Fitting an antibody to a DUF411 domain

The site on this DUF411 domain-containing protein poses a mixed chemical problem. Cysteines, methionines and a threonine offer close nonpolar contact, while nearby lysines and arginines need water or polar partners. A binder has to cover the first group without stranding the second.

The target sequence is: MINKYLKIAVVMLLSPAFANANEHNHADNHDVTPLELIVYKTPTCGCCKKWITHIEDKGIVAHSKDFRNIGNIKTKYGIKPNYRSCHTAVSRNGFAFEGHIPAKFIQQFLSEEHPNAIGLSVPAMPVGSPGMEVDDRFMPYNVLILFKDGTSKVYAKVKTYEEQF

The starting antibody Fv is: VH: QVQLVQSGAEVKKPGASVKVSCKASGYTFFGLLLHWVRQAPGQRLEWMGWIELFEGKTKYSQKFQGRVTITRDTSASTAYMELSSLRSEDTAVYYCAGKGHIEGDSSGFKYWGQGTLVTVSS VL: DIQMTQSPSTLSASVGDRVTITCRASQSIDEYLAWYQQKPGKAPKLLIYDASTLQSGVPSRFSGSGSGTEFTLTISSLQPDDFATYYCQQLDELPYTFGQGTKVEIK

The predicted pose of the binder on its target:
């Protein structure tokens, strides 16, 4: 009778915080559920469609939603005008990804903890960013991390076309 | 911050064609949905068509279908509107106008070129 | 084509007056309406979009209201810079048609 209670107590001591943290991080890495984004864009945005192709090629499931005006979506997520681009993607846990961000930085950001962040932004539409390819031209650009207090920092510098993959 | 700069005034004879240019300053060219609008003397503004500058897709007003061609040169950050088979009633100021995809297609035209007077006289 | 009708065609007013201009659409355009100001020899300037949203940099004395078929532009206290012609434009369906204009003149 005493040995049965000791076995139950040992199992309970090993379960809560340690098992949850390790199971989610390690098991989910082997059986990764595809990342899903809702992508808000206008119906006429050609570069937005090409960006969607880029993220899908990298294993992200995109659910596009077309609206004639998406400024209210950008305001809802706290994206100030100087950080804005032609489309806004949103993850299930509420992070915003503004513009032609390389898929790898979205995936990297979502694997990290950012308690004060809105998400990432590539302002405007830099030539050569994913979905903005024009011949062999490339404009170096920064991927910014946006914070809830309205500030931003450089998350990654993209100096060459190849660094986007 | 987009600036649209148009080509200068033109005088044409009936039956000719005119090609008006619209140069966008800065790297935001590809993010524009660019419209062409004309205004005959003393008349209301009249929408002619649009071009989406990244892929080059166009739509034309049915009134101008078959006479208007809107194109772009991505290397020069320039759009063009060509109107053929000109008549005296085509005398007007021609504007390029637009807004980026950032705020949506229905949000009106924030950016305007200075206008190009085209005079068609016999 | 959606026909846009403005009234009045001409309006005489003094500095400080409240000015109201109406625009009617021949069918519902929901809120897809813009207001422009145009001065002689100049391109139009966007004032209001989506019926009631003030364009950045436009003075707060300008306001817009309405939906469906009837829309109003209001200037709460007319200033000397506001004597111009005003146009509405629907952006619901192609072709994007404009009203005939309302000229606001000094009394």
């Amino acid at each position: 009778m005493i040995n049965k209670y000791l076995k139950i107590a040992v199992v309970m001591l090993l379960s809560p915080a340690f098992a949850n943290a390790n199971e989610h991080n390690h098991a989910d890495n082997h059986d990764v559920t595809p990342l899903e984004l809702i992508v808000y864009k206008t119906p006429t945005c050609g570069c937005c469609k090409k960006w969607i192709t880029h993220i899908e090629d990298k294993g992200i499931v995109a659910h596009s939603k077309d609206f004639r005006n998406i400024g209210n979506i950008k305001t809802k997520y706290g994206i100030k005008p100087n950080y804005r681009s032609c489309h806004t993607a949103v993850s299930r846990n509420g992070f915003a990804f503004e513009g032609h961000i390389p898929a790898k930085f979205i995936q990297q950001f979502l694997s990290e903890e950012h308690p004060n962040a809105i998400g990432l932004s590539v302002p405007a539409m830099p030539v050569g960013s994913p979905g903005m390819e024009v011949d062999d031209r490339f404009m170096p650009y920064n991927v910014l991390i946006l914070f809830k207090d309205g500030t931003s920092k450089v998350y990654a510098k993209v100096k060459t076309y190849e660094e986007q993959f | 911050q987009v600036q649209l700069v148009q080509s200068g005034a033109e005088v044409k004879k009936p039956g000719a064609s005119v090609k008006v240019s619209c140069k966008a300053s800065g790297y935001t060219f590809f993010g524009l949905l660019l419209h062409w609008v004309r205004q005959a003397p003393g008349q209301r503004l009249e929408w002619m068509g649009w071009i989406e500058l990244f892929e080059g897709k166009t739509k034309y007003s049915q009134k101008f279908q078959g006479r208007v061609t809107i194109t772009r040169d991505t290397s020069a950050s320039t759009a063009y509107m060509e109107l053929s088979s000109l008549r005296s009633e085509d005398t007007a100021v021609y504007y390029c106008a637009g807004k980026g995809h950032i705020e949506g297609d229905s949000s009106g035209f924030k950016y305007w070129g200075q206008g190009t007077l085209v005079t068609v006289s016999s | 084509d959606i026909q846009m009708t403005q009234s009045p065609s001409t309006l005489s007013a003094s500095v400080g007056d409240r000015v109201t201009i109406t625009c009617r659409a021949s069918q519902s355009i929901d809120e897809y309406l813009a207001w422009y100001q145009q001065k002689p020899g100049k391109a139009p300037k966007l004032l209001i979009y989506d019926a009631s949203t003030l364009q950045s940099g436009v003075p707060s004395r300008f306001s817009g209201s309405g939906s469906g078929t009837e829309f109003t532009l209001t200037i709460s206290s007319l200033q000397p810079d506001d004597f111009a012609t005003y146009y509405c434009q629907q952006l619901d369906e192609l072709p994007y048609t404009f009203g005939q204009g309302t000229k606001v003149e000094i009394k």

H: and L: mark the antibody's heavy and light chains, and unprefixed residues belong to the target. Numbering runs sequentially along each chain. All structures and changes in binding here come from computation, with nothing measured. Each design is built on, and compared with, the best so far, called the baseline.

Problem: What do H:E55D and H:I102A do to the starting design?

Solution: The pair is computed to be unfavorable. In CDR-H2, the shorter aspartate loses the salt bridge to K49 and only grazes G46. In CDR-H3, alanine keeps R84 and S85 but no longer reaches K74, and neighboring H:H101 leaves T44. Either shortening could be responsible.

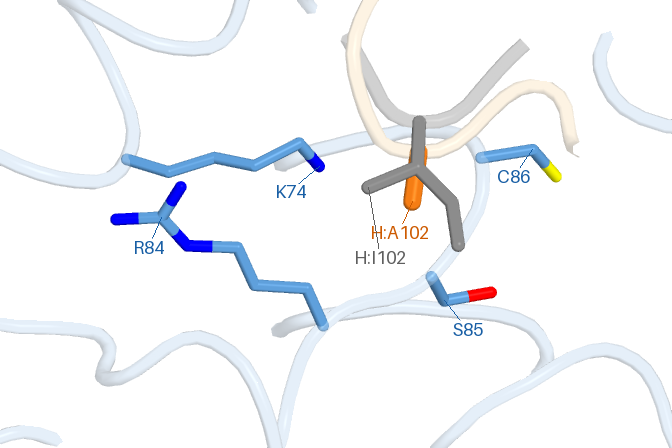
H:I102A beside K74, R84, S85 and C86, with the old side chain gray, the new one orange and target residues blue. Only one of the repeated predictions is pictured each time, with dashes for its possible hydrogen bonds; a bond that most other predictions lack is treated as absent in the text.

Problem: How do H:H101M and H:E103H fare in CDR-H3?

Solution: This design is expected to be a weaker binder. The histidine at H:101 rests against T44, C45 and C86, whereas methionine retains only C45. A flat, polar ring may fit there better than a flexible chain. H:103 makes only glancing contact before and after.

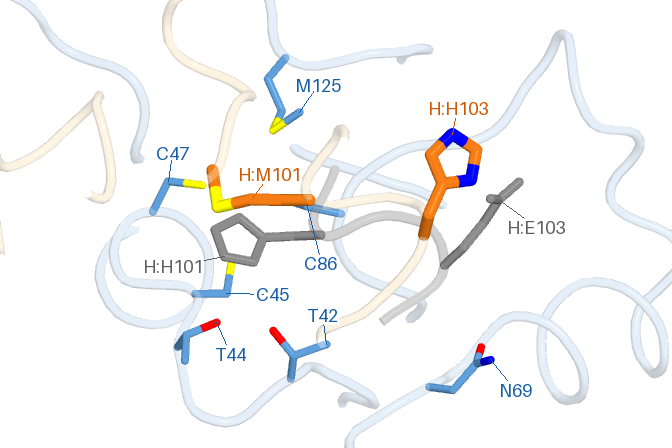
H:H101M and H:E103H with target residues including T44, C45, N69 and C86.

Problem: What follows from combining H:Y27L, H:K57Q and H:H101Y?

Solution: Together they are computed to be unfavorable. Leucine in CDR-H1 keeps M139 but gives up A124. Glutamine removes a positive charge near K49, which ought to help, but finds no lasting partner. Tyrosine at H:101 holds both cysteines yet loses T44, suggesting that a ring alone does not replace histidine.

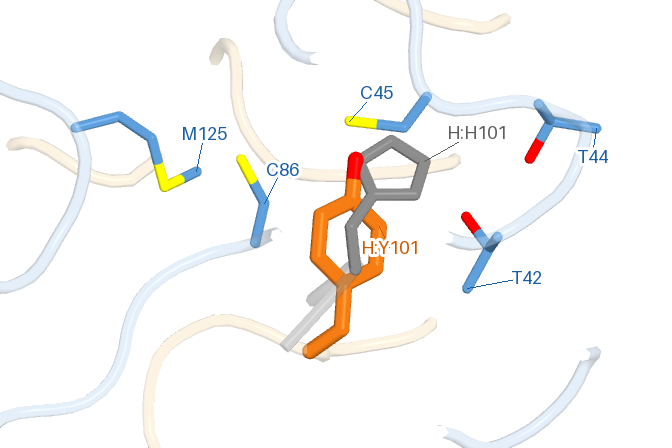
H:H101Y near target T42, T44, C45 and C86.

Problem: Where do H:I102S, H:S106A and L:E31D lead?

Solution: The result is expected to be a stronger binder and becomes the baseline. Serine at H:102 keeps K74 while easing away from R84 and S85. H:106, previously just brushing R68 and N69, now lies against R68 and hydrogen-bonds to N69 through its backbone. R68 also gains a hydrogen bond from L:Y96 but loses its salt bridge with L:D92. L:31 stays clear of the target. A better-seated CDR-H3 is a plausible cause, though no edit is isolated.

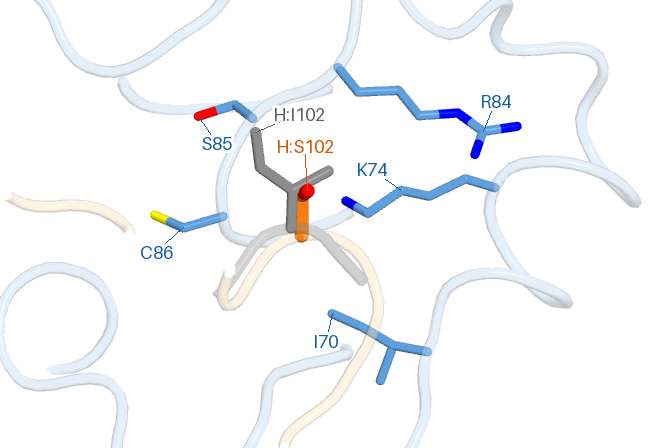
H:I102S among target I70, K74, R84, S85 and C86.

Problem: What is the effect of H:K99V with H:E103Q?

Solution: These edits are computed to be favorable, and both are carried forward. Neither residue at H:99 holds on to the target, and H:103 makes the same backbone hydrogen bonds with I70 and G71 as glutamate or glutamine. The contacts do not explain the gain.

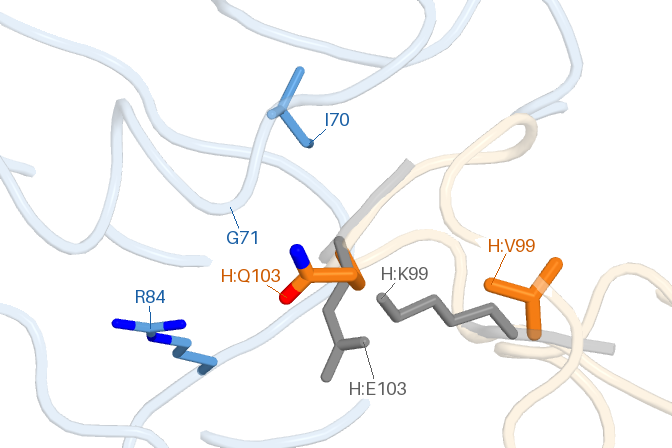
H:E103Q and H:K99V with target I70, G71 and R84.

Problem: How does the baseline respond to H:F30I and H:S102L?

Solution: A much weaker binder is expected. The phenylalanine in CDR-H1 spans V127, M132 and V134, while isoleucine reaches only M132. Leucine swaps serine's light contacts for a firmer one with S85. H:F54 gains G46, but H:Q103 loses its bond to G71, H:Y27 leaves A124, and H:E55 loses the salt bridge it makes with K50 in this baseline. Reduced nonpolar cover and a displaced loop may both contribute.

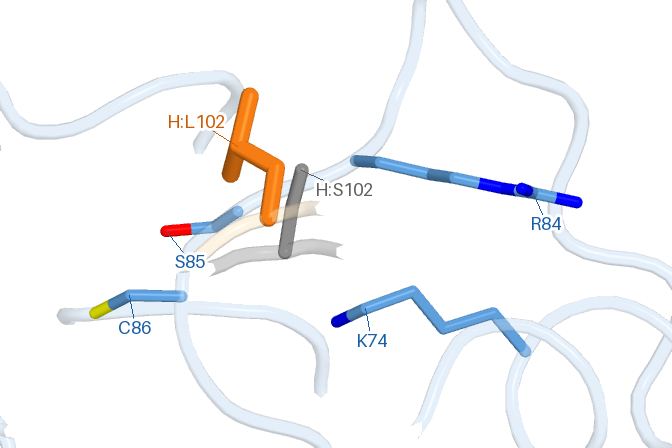
H:S102L beside target K74, R84, S85 and C86.

Problem: What happens with H:A106G and L:D30E?

Solution: The change is computed to be unfavorable. Glycine preserves the backbone bond to N69 but lacks the methyl group that lay against R68, and it may loosen the loop. L:30, in CDR-L1, has no lasting contact in either form, so the missing methyl is the likelier cause.

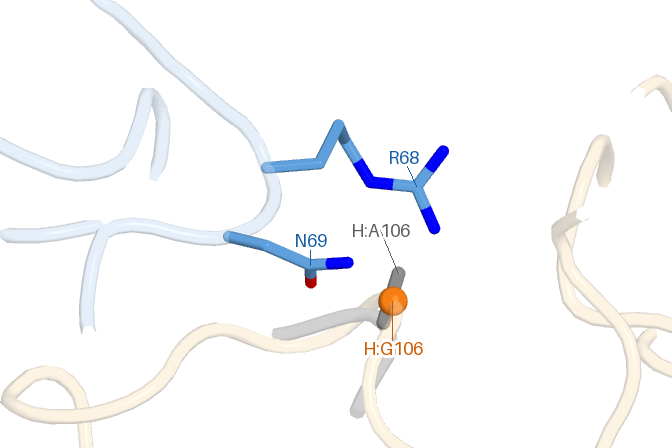
H:A106G next to target R68 and N69.

Problem: What comes of H:Y27S, H:F54L and L:Y32N?

Solution: This combination is computed to be strongly unfavorable. Serine at H:27 drops away from A124. Leucine at H:54 keeps C47 and K50 but loses M132, and asparagine at L:32 hardly reaches R68. The H:A106 backbone also switches its bond from N69 to R68. Broad aromatic faces suit methionine and arginine, which probably accounts for the loss, although each ring's share is unknown.

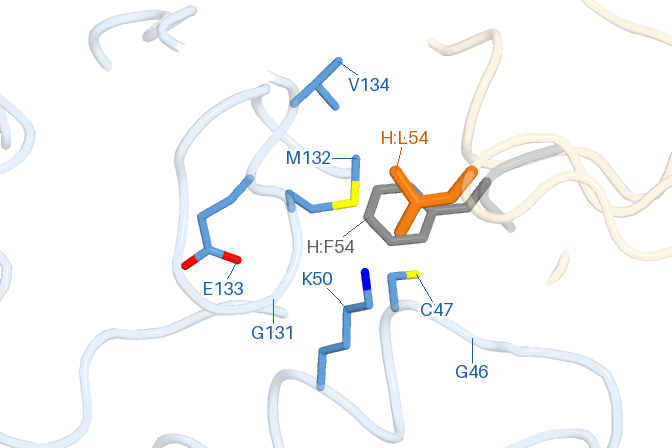
H:F54L with target residues including G46, C47, K50 and M132.

Problem: How do H:E52H and H:E55H play out in CDR-H2?

Solution: The design is expected to be a far weaker binder, and its placement on the target is uncertain. In the baseline, H:E52 skims T44 and G46, while H:E55 touches G46 and pairs with K50. Removing both negative charges near a lysine-bearing helix may be costly, as may fitting in the rings.

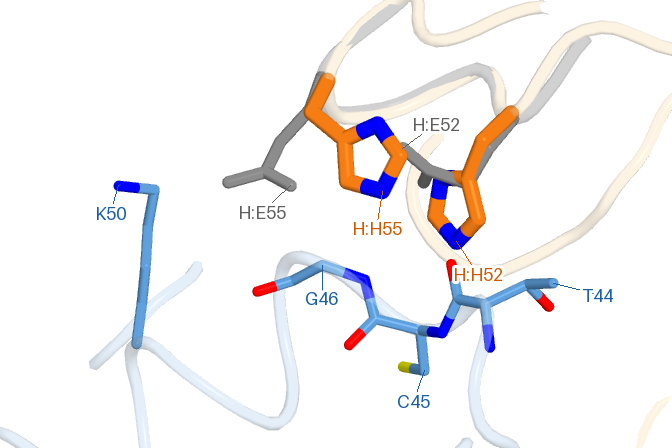
H:E52H and H:E55H, laid onto the baseline's pose, near target T44, C45, G46 and K50.

Problem: What about H:S102I together with L:D30E?

Solution: The pairing is computed to be unfavorable. Isoleucine presses against R84, S85 and M125, but H:Q103 loses its backbone bonds to I70 and G71. L:30 again stays out of contact. As with leucine, bulk at H:102 seems to gain side-chain contact at the expense of its neighbor's backbone pairing.

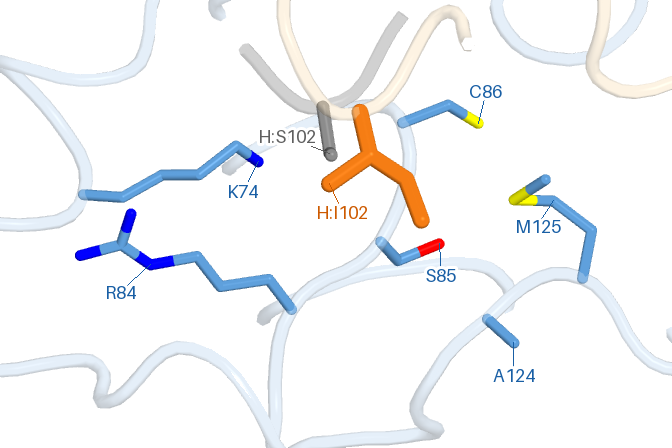
H:S102I with target residues including R84, S85 and M125.

Problem: What do H:A106Q and L:D50Y bring?

Solution: They are computed to be highly unfavorable. Glutamine adds a hydrogen bond to R68 but gives up the backbone bond to N69. In CDR-L2, tyrosine trades aspartate's bond to N69 for contact with that residue and a bond to the R68 backbone. L:D92 regains its salt bridge and H:E52 meets T44, yet H:S107 loses its bond to N69, and L:L91 and L:Y96 lose theirs to R68. The larger side chains appear to disrupt a close-fitting network.

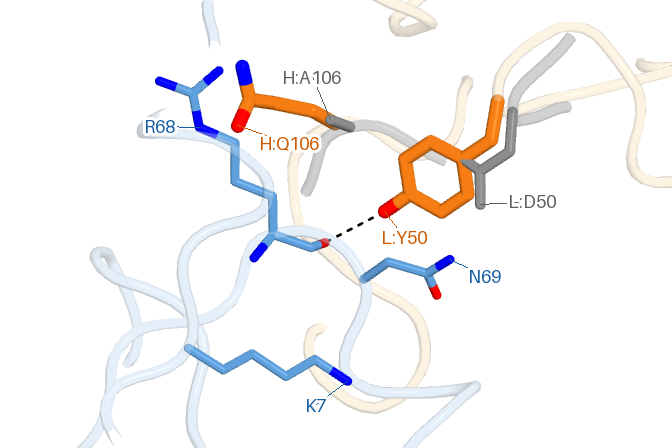
H:A106Q and L:D50Y with target K7, R68 and N69.

Problem: What is the outcome of H:L33V, H:D105Q and L:D50S?

Solution: A much weaker binder is expected, with no reliable model of how it docks. In the baseline, H:L33 grazes T44, L:D50 bonds to N69, and H:D105 hydrogen-bonds to T44 while holding R68 by both backbone and salt bridge. Losing these aspartates is the likely problem, but their roles cannot be separated.

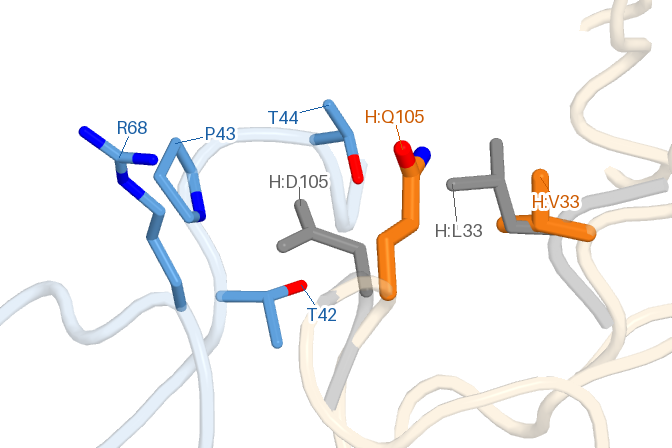
H:D105Q and H:L33V near target T42, P43, T44 and R68.

Problem: How does the interface take H:L33R and H:S102R?

Solution: The edits are computed to be very unfavorable, and the complex cannot be modelled with confidence. The original leucine sits near T44, and the serine near K74 and R84. Arginine could crowd either spot, and at H:102 it would bring like charges together.

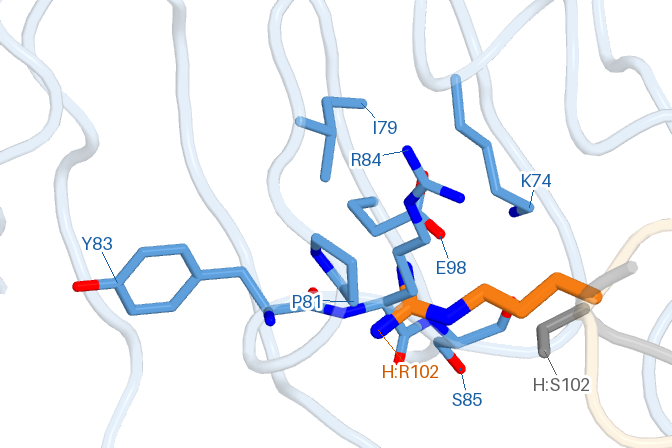
H:S102R, laid onto the baseline's pose, among target residues including K74, R84 and S85.

Problem: What results from H:E55D with H:G100P?

Solution: This design is expected to be a stronger binder and takes over as the baseline. Aspartate loses the K50 salt bridge and most contact with G46, and H:100 makes no lasting contact either way. Elsewhere H:F54 gains G46 and H:D105 bonds to T42, though H:K57 comes close to the like-charged K49. Proline may steady CDR-H3. Since H:E55D also appears in a losing design, its own effect is unresolved.

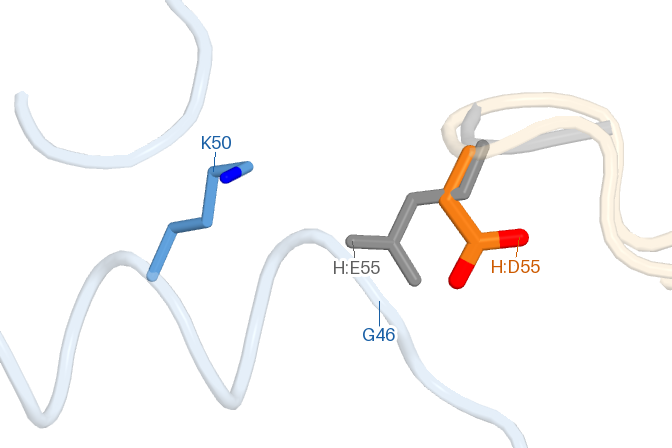
H:E55D beside target G46 and K50.

Problem: What do H:Y27V and H:G104L change?

Solution: They are computed to be strongly unfavorable, leaving the binding arrangement in doubt. The baseline's tyrosine covers A124 and M139, and its glycine passes close to T42, R68, N69 and I70. Valine may be too short for the first site and leucine too bulky for the second.

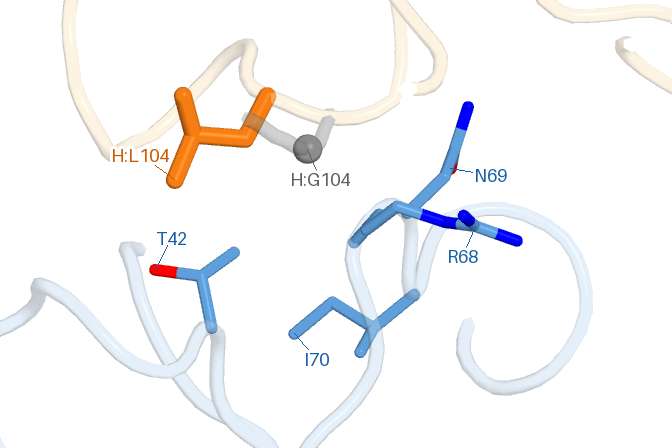
H:G104L near target T42, R68, N69 and I70.

The best design overall carries H:E55D, H:K99V, H:G100P, H:I102S, H:E103Q, H:S106A and L:E31D. It is expected to be a much stronger binder than the start, and its interface is modelled with confidence.

Its sequence is: VH: QVQLVQSGAEVKKPGASVKVSCKASGYTFFGLLLHWVRQAPGQRLEWMGWIELFDGKTKYSQKFQGRVTITRDTSASTAYMELSSLRSEDTAVYYCAGVPHSQGDASGFKYWGQGTLVTVSS VL: DIQMTQSPSTLSASVGDRVTITCRASQSIDDYLAWYQQKPGKAPKLLIYDASTLQSGVPSRFSGSGSGTEFTLTISSLQPDDFATYYCQQLDELPYTFGQGTKVEIK

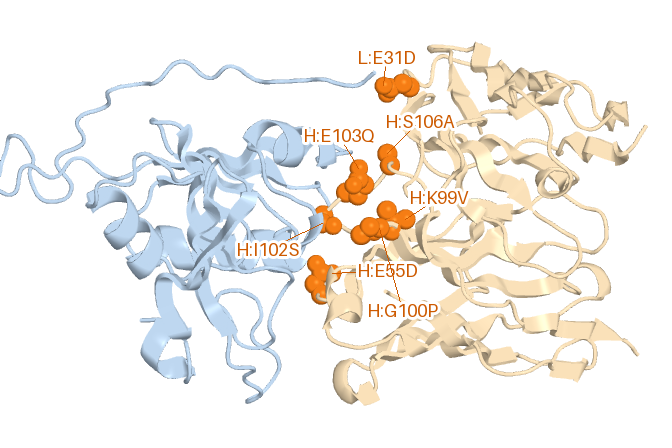
The whole final complex, with the target pale blue, the binder pale orange and side chains that differ from the start as orange spheres.

Because edits come in groups, the lessons for single positions are inferences. The predictions favor aromatic cover on the nonpolar surface: H:Y27 over A124 and M139, H:F30 over V127, M132 and V134, and H:F54 over C47, K50 and M132. They favor histidine at H:101 against T44, C45 and C86, and aspartate at H:105 bonding to T42, T44 and the R68 backbone.

Around R68 and N69, they favor the ring of L:Y32, aspartate at L:50 and hydrogen bonds from H:S107, L:L91, L:D92 and L:Y96. CDR-H3 does best with serine at H:102, glycine at H:104 and alanine at H:106, alongside H:Q103 backbone bonds to I70 and G71. The predictions argue against shrinking the aromatics, stripping the acidic groups, adding arginine near the target's positive charges, or adding bulk that displaces backbone hydrogen bonds.